The target, an integron-associated effector binding protein domain-containing protein from Pseudoalteromonas, has this sequence: MVIYRGFNALIDSTTLENPFIKTPREPLHTKFEVHSFADEWFEENLGIKARSQCIFCTPDLHEAHKYSIGFQNGCVAEIHPIGDYHIIFSENVIDFNNHSPEFDNSPETIKAWLSTQNYQIISDINDIPDGFKGELMMYCISYSVKVLRTNA

The starting design, an 87-residue minibinder, has this one: MLRNYDPDSDEDVRAFNEEVVRQGEDNPELLAALNRATEDFFRERGLDYEAIQRDPKYDQDSEDLMDLFRYILINKREEFFELLAQQ

A model of the two together, with the target as the first chain:
């Protein structure tokens, strides 16, 4: 199983740290309530602040490329976690943020929705279902990088 | 015949994104327009485009991806529809 991640700039290192372990991600345009309550639900139910402390990636190269293609210096890379890791995903959710505008300001609505999506947590990349193309939320300290394609 | 993508529809914005990415791989003029639109998007929001390329919080973050393509549908619609129609 291969995992991909799109980058806005060229990567000249073979190893990167997960920056969100020490400095949790803050939402840019997602409503704070949606981000915060989803993060809370993931921590309460799966043990990880998936929205704020994971890096986002995908087992589908084309999906990863969508995030890099707009940047002249962007690239797509194969990545692999180093050391202990966990991956959270749902076979029913391609990208959590696609649903963010659909939630009103009712935090109970987002937690109820999350509880029906069958989110899973795994510790072995080979347990990702064959043909899954959606968002992976990977908790790791660092990961290896092999650049496959650059936009420049 | 182009689909009339609605910028207020996340489905339409995602479908537009798919079509632009699909054609951009083999269409240098469309890719160049996309690169300019990406730069304009960040600058119009008052952000330092060069810093955004180096800041890992923007890497593979769908918040910006959806907003970028919505911005294009609103602010660059004619340009992109002409480029897509040439196919």
């Amino acid at each position: 199983m291969v995992i991909y991640r799109g980058f806005n700039a060229l990567i000249d290192s073979t190893t990167l740290e997960n920056p969100f372990i020490k400095t949790p991600r803050e939402p840019l345009h997602t409503k704070f309530e949606v981000h915060s309550f989803a993060d809370e639900w993931f921590e309460e139910n799966l043990g990880i602040k998936a929205r704020s402390q994971c890096i986002f990636c995908t087992p589908d190269l084309h999906e990863a490329h969508k995030y890099s293609i707009g940047f002249q210096n962007g690239c797509v890379a194969e990545i692999h976690p180093i050391g202990d890791y966990h991956i959270i995903f749902s076979e029913n959710v391609i990208d959590f943020n696609n649903h963010s505008p659909e939630f009103d300001n009712s935090p109970e609505t987002i937690k109820a929705w999350l509880s029906t999506q069958n989110y899973q947590i795994i510790s072995d990349i080979n347990d990702i279902p064959d043909g899954f193309k959606g968002e992976l939320m990977m908790y790791c300290i660092s990961y290896s990088v092999k650049v496959l394609r650059t936009n420049a | 015949m182009l689909r009339n993508y609605d910028p207020d529809s996340d489905e339409d914005v995602r479908a537009f994104n798919e079509e632009v990415v699909r054609q951009g791989e083999d269409n240098p003029e469309l890719l160049a327009a996309l690169n300019r639109a990406t730069e304009d998007f960040f600058r119009e929001r008052g952000l330092d485009y060069e810093a955004i390329q180096r800041d890992p919080k923007y890497d593979q973050d769908s918040e910006d991806l959806m907003d970028l393509f919505r911005y294009i549908l609103i602010n660059k619609r004619e340009e992109f529809f002409e480029l897509l129609a040439q196919q």

On the target, the site includes a helix bearing K66, Y67 and I69, the G70–Q72 loop just after it, and neighbouring patches around N8, H29 and N97. All structures and outcomes here are computed rather than measured, with each mutation's effect inferred from how a prediction model rates the interface. Mutations always refer to the binder, and each round is compared with the running best, initially the starting design.

What happens when two tryptophans go in, I52W and S62W? The design is predicted to bind far more weakly. In helix 3, W52 keeps isoleucine's contact with target F71 and also reaches N8 and L28. In helix 4, W62 trades serine's hydrogen bonds to target D95 and N97 for one to N98. Binder E63 also loses target L28, so the large rings may be displacing their neighbours.

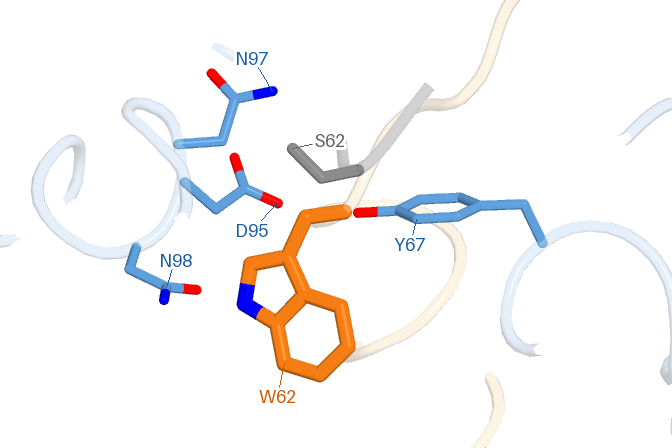
S62W beside target Y67, D95, N97 and N98, with the old side chain gray, the new one orange and the target's residues blue. The close-ups each come from a single predicted structure, whose polar contacts are dashed; the text counts only contacts that most of the models share.

How do T38I and E63N fare? They are expected to reduce affinity sharply. I38 still lies against target G70 and F71 but has no hydroxyl to bond with the G70 backbone. Binder E63 accepted hydrogen bonds along the target's L28–T30 backbone, whereas the shorter, neutral asparagine bonds only to target N97. Either loss could matter.

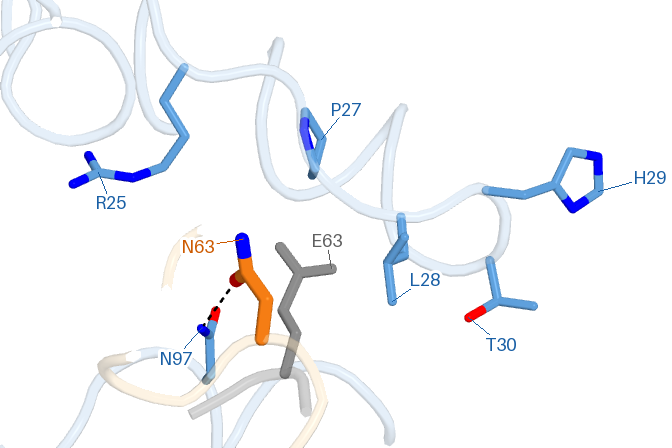
E63N with target R25, P27, L28, H29, T30 and N97.

Suppose helix 4 takes two arginines, E63R and M66R? The result is a poorer predicted binder. R66 bonds to the backbone of target N97 and S100, where methionine only grazed N98. But R63 leaves the target's L28–T30 loop for Y67, plausibly because arginine donates hydrogen bonds where glutamate accepted them.

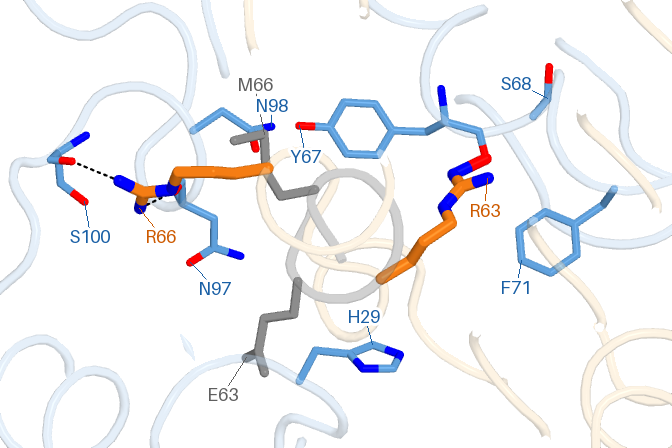
E63R and M66R with target H29, Y67, N97, N98 and S100.

What about D10V with L34T? This pair is predicted to be damaging. V10 settles against target N98, which aspartate scarcely reached. In helix 2, L34 covered target I69 and G70, while the smaller, more polar threonine reaches only I69, perhaps a poorer fit for this nonpolar patch.

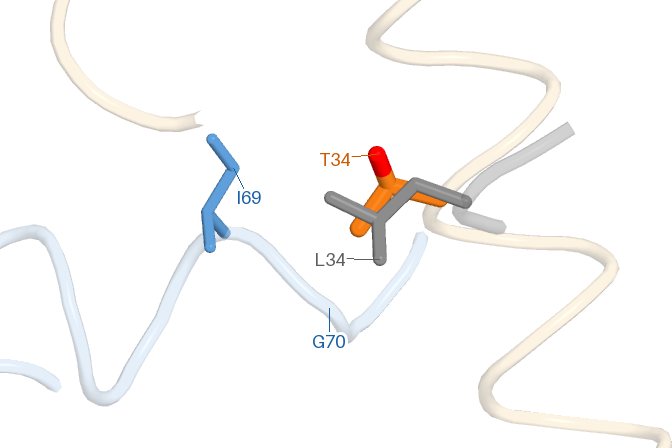
L34T with target I69 and G70.

Where do Q53M and L65H lead? They give a much poorer predicted binder. In helix 3, methionine leaves target F71, glutamine's partner, for Q72 and N73. H65 stays against target Y67 but replaces leucine's packing on K66 with a backbone hydrogen bond. Polar contact may be a poor substitute for nonpolar contact here.

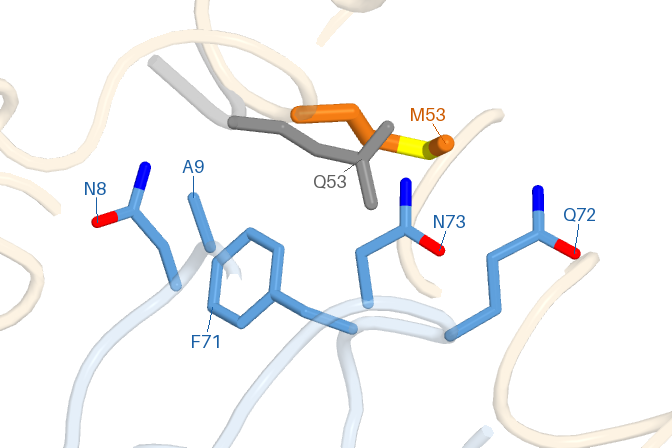
Q53M with target F71, Q72 and N73.

And what of N35Q with D61T? The design is predicted to bind far more tightly, and it becomes the running best. N35 touched only target Q72. Glutamine, one carbon longer, also lies along G70 and F71 and bonds to the I69 backbone. In the loop before helix 4, T61 rests on target F56, where aspartate made only glancing contacts elsewhere. Added reach and the removal of a charge could both help, and the two cannot be separated. Other contacts shift too: binder Y49 and Q53 now bond to the backbone of target G70 and Q72 respectively.

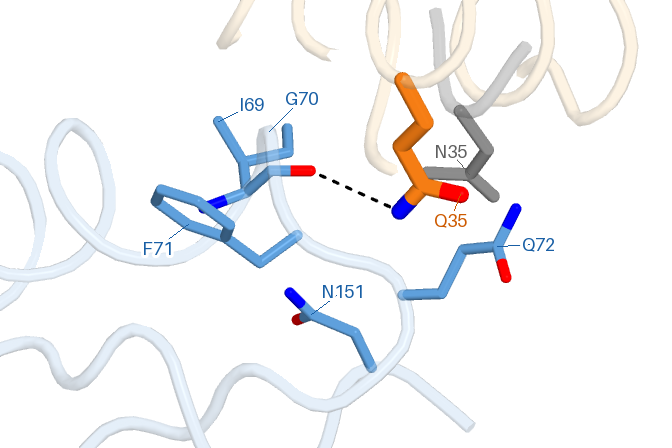
N35Q with target I69, G70, F71 and Q72.

How does helix 1 respond to R14H and V21I? The pair is expected to reduce affinity greatly. R14 formed a salt bridge with target D95, but the shorter, mostly neutral histidine finds no lasting partner. I21 meets the same target residues as valine, H62, K66 and I69. The lost bridge is the visible suspect, though crowding by isoleucine remains possible.

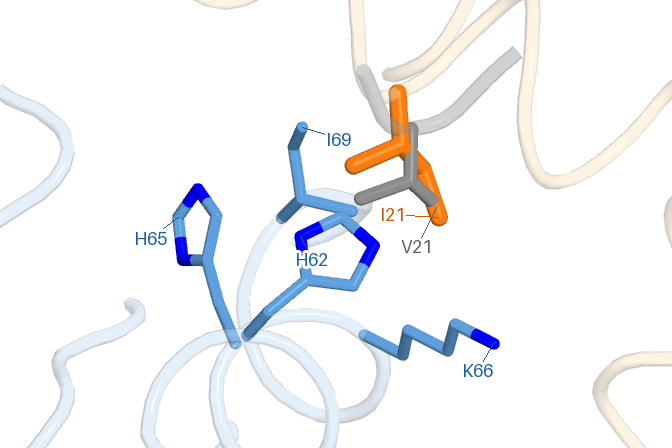
V21I with target H62, H65, K66 and I69.

What if two side chains are shortened, with E63D and L65V? The design is predicted to bind much worse. Binder E63, by now lying against target F96 and N97, gives way to an aspartate that loses F96 and pairs with target K31. V65 keeps target Y67 but loses K66. Preserving charge and hydrophobicity may not suffice when reach is lost.

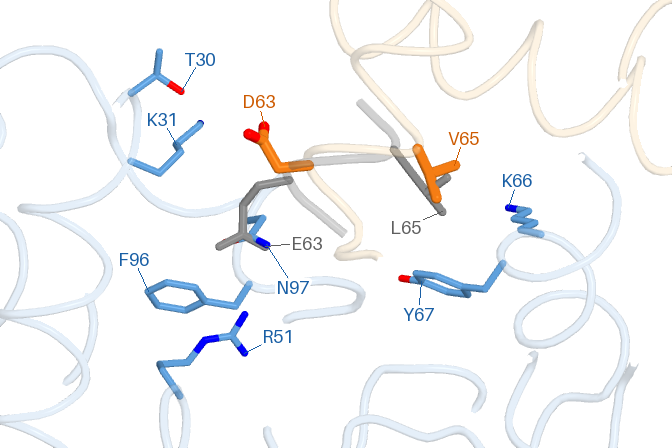
E63D and L65V with target K31, K66, Y67, F96 and N97.

What do two tyrosines do, T38Y and Q53Y? They are predicted to be very damaging. Y38 adds target F71 to threonine's contact with G70. Y53 keeps F71 but gives up glutamine's hydrogen bonds to the backbone of target Q72 and N73, and binder Q35 loses its bond to target I69. The rings may crowd a loop better served by slimmer polar groups.

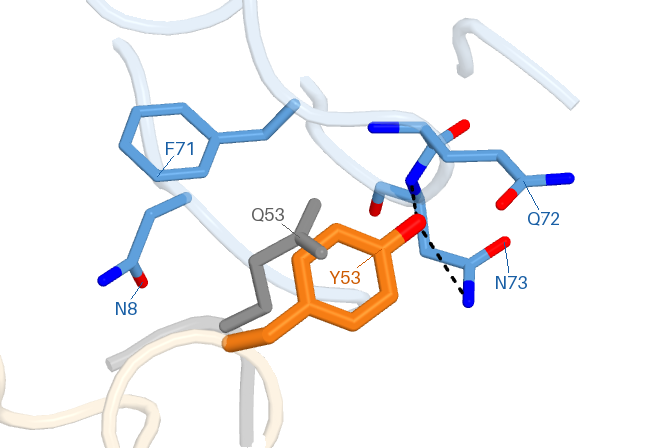
Q53Y with target F71, Q72 and N73.

How about R14L and Y49M? Much weaker binding is predicted. L14 touches target N98 but cannot replace the salt bridge to D95. M49 still meets target F71, yet lacks the hydroxyl with which tyrosine could bond to the G70 backbone. Binder I52 also loses target N8 and F71, suggesting that helix 3 has shifted.

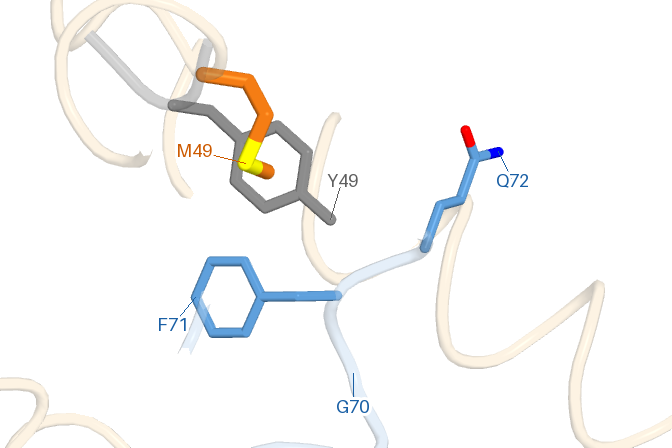
Y49M with target G70, F71 and Q72.

What comes of two leucines, E18L and I52L? They are expected to lower affinity steeply. L18 escapes glutamate's closeness to the like-charged target E63, but forfeits a salt bridge to target K66 and a hydrogen bond to H62. L52 keeps its backbone bond to target N8 while losing isoleucine's packing on N8 and F71, so branching may matter there.

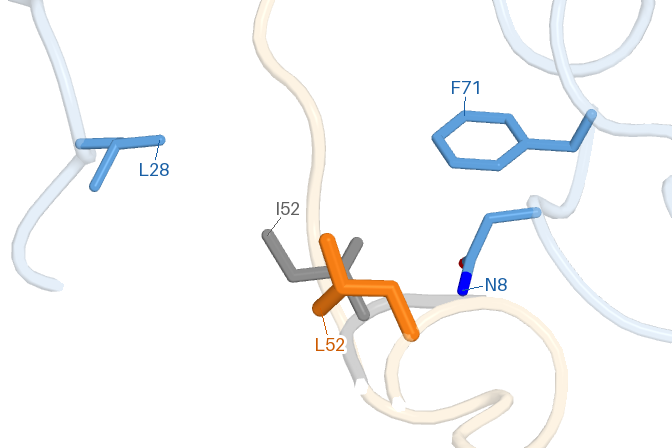
I52L with target N8, L28 and F71.

How should we expect Q60S and S62H to do? This is a far poorer predicted binder. In the loop, Q60 reached target F71, while serine holds nothing consistently. S62 sat against target D95 and bonded to the F96 backbone, but histidine merely brushes Y67 and N97. One side chain may be too short, the other too bulky.

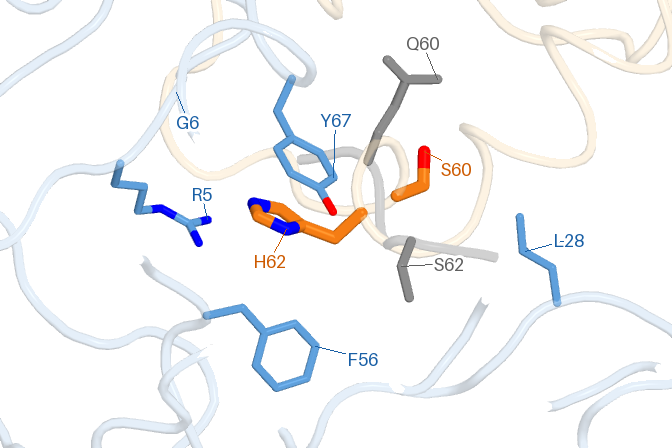
S62H and Q60S, with the old binder laid onto the new pose, alongside target R5, G6, L28, F56 and Y67.

What if the loops gain positive charges, L47R and D59K? The change is predicted to be severely damaging. R47 all but loses leucine's contact with target L28. D59 had come to form salt bridges with target R5 and R25 while resting on F20, and lysine loses all of this. Those arginines would be expected to repel it.

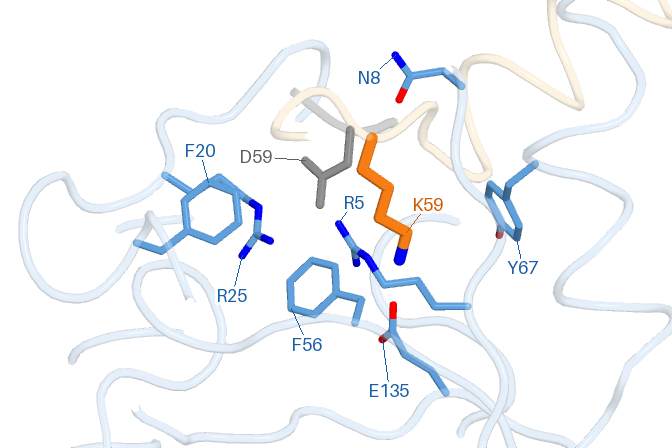
D59K with target R5, F20 and R25.

What is the effect of L34I with L65A? The design is predicted to bind far more weakly. I34 touches target I69 just as leucine did, whereas A65 loses both target K66 and Y67. The contacts point to alanine being too small, though isoleucine is not cleared.

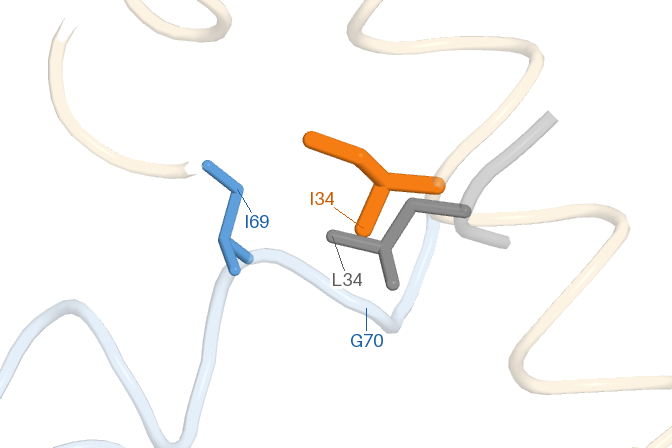
L34I with target I69 and G70.

Now, what about V21F and L34R? A large drop in affinity is expected. F21 adds target H65 to valine's partners, but binder E25 loses H65 and a salt bridge to target R149, as though displaced by the ring. R34 exchanges nonpolar contact with target I69 for a hydrogen bond to the K66 backbone.

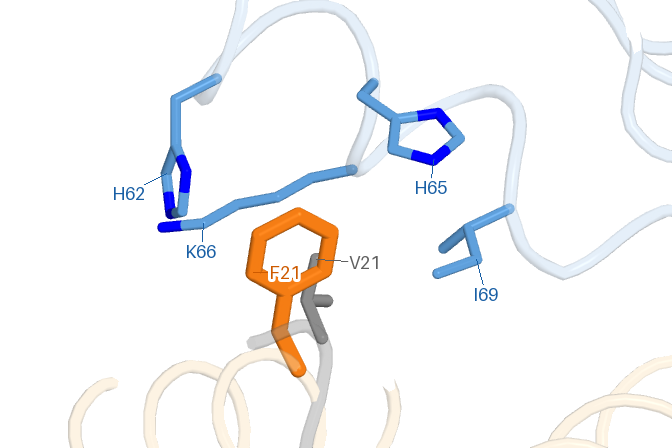
V21F with target H62, H65, K66 and I69.

Where do R14Y and S62L leave us? With a design predicted to bind much worse. Y14 bonds to target E63 and K66 and touches N98, but the bridge to D95 is gone again. L62 lies against target Y67 and D95 without serine's bond to the F96 backbone. New contacts apparently do not compensate for these polar ones.

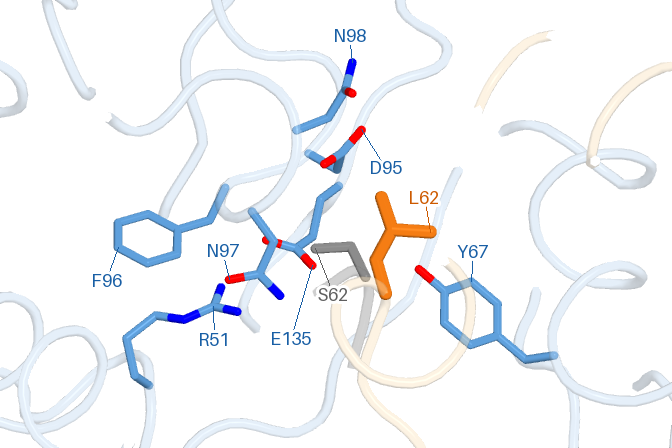
S62L with target Y67, D95, F96 and N97.

What happens when the loop before helix 4 takes P56L and Q60M? The pair is expected to enhance affinity, and both mutations join the running best. Proline touched target A9 and I11, while leucine reaches I11 and L16, a suitably hydrophobic pair. M60 keeps glutamine's contact with target F71, now with a nonpolar side chain. Binder T38 also regains its bond to target G70. Better hydrophobic matching is a plausible cause, though neither mutation can claim it alone.

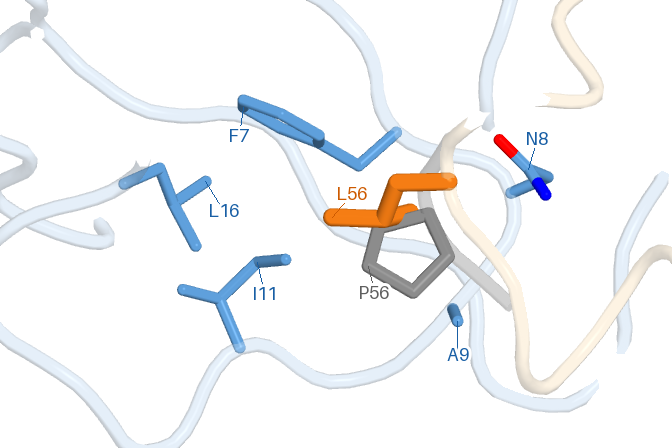
P56L with target A9, I11 and L16.

And how do L47E and K57R compare? They are predicted to be tolerated, with little change, so the running best stays. E47 loses leucine's contact with target L28, while R57 settles on target P19, which lysine only skimmed. The effects may cancel, or both may be small.

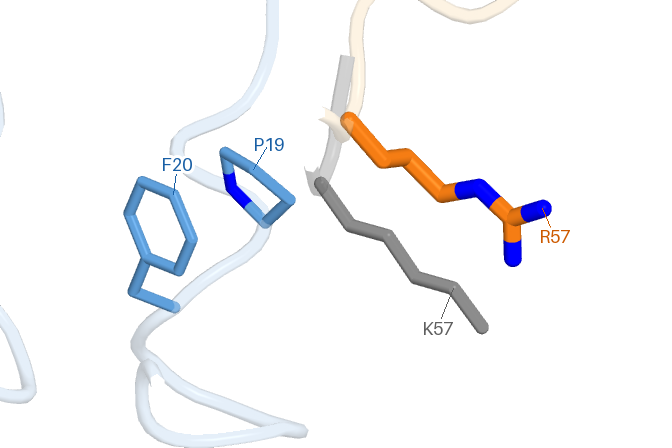
K57R with target P19 and F20.

The best design overall carries N35Q, P56L, Q60M and D61T. It is predicted to bind far more tightly than the start, with a confidently modelled interface, and its sequence is: MLRNYDPDSDEDVRAFNEEVVRQGEDNPELLAALQRATEDFFRERGLDYEAIQRDLKYDMTSEDLMDLFRYILINKREEFFELLAQQ

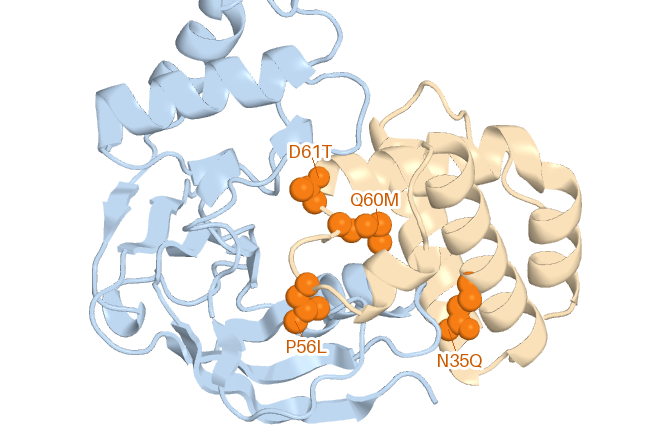
The whole final complex, with the target pale blue, the binder pale orange and side chains that differ from the start as orange spheres.

So what does this target want? Since mutations came in pairs, single-position lessons remain inferences. The predictions favor enclosing target F71 with binder F42, Y49, I52 and M60, while Q35 and T38 hydrogen-bond to the adjacent backbone. They favor aliphatic side chains on the target's helix, namely binder V21, L34 and L65, along with leucine at binder position 56 facing target I11 and L16, and threonine at 61 facing target F56.

The favored charges are complementary: binder R14 with target D95, binder E18 with target K66, binder D59 with target R5 and R25, and binder E63 with target R51 and H29. Binder position 62 seems to need a small polar residue such as serine, while 47 and 57 appear more forgiving. The predictions argue against removing or reversing those paired charges, shortening binder residues 63 or 65, and adding bulky rings at 21, 38, 52, 53 or 62, even where a ring touches more of the target.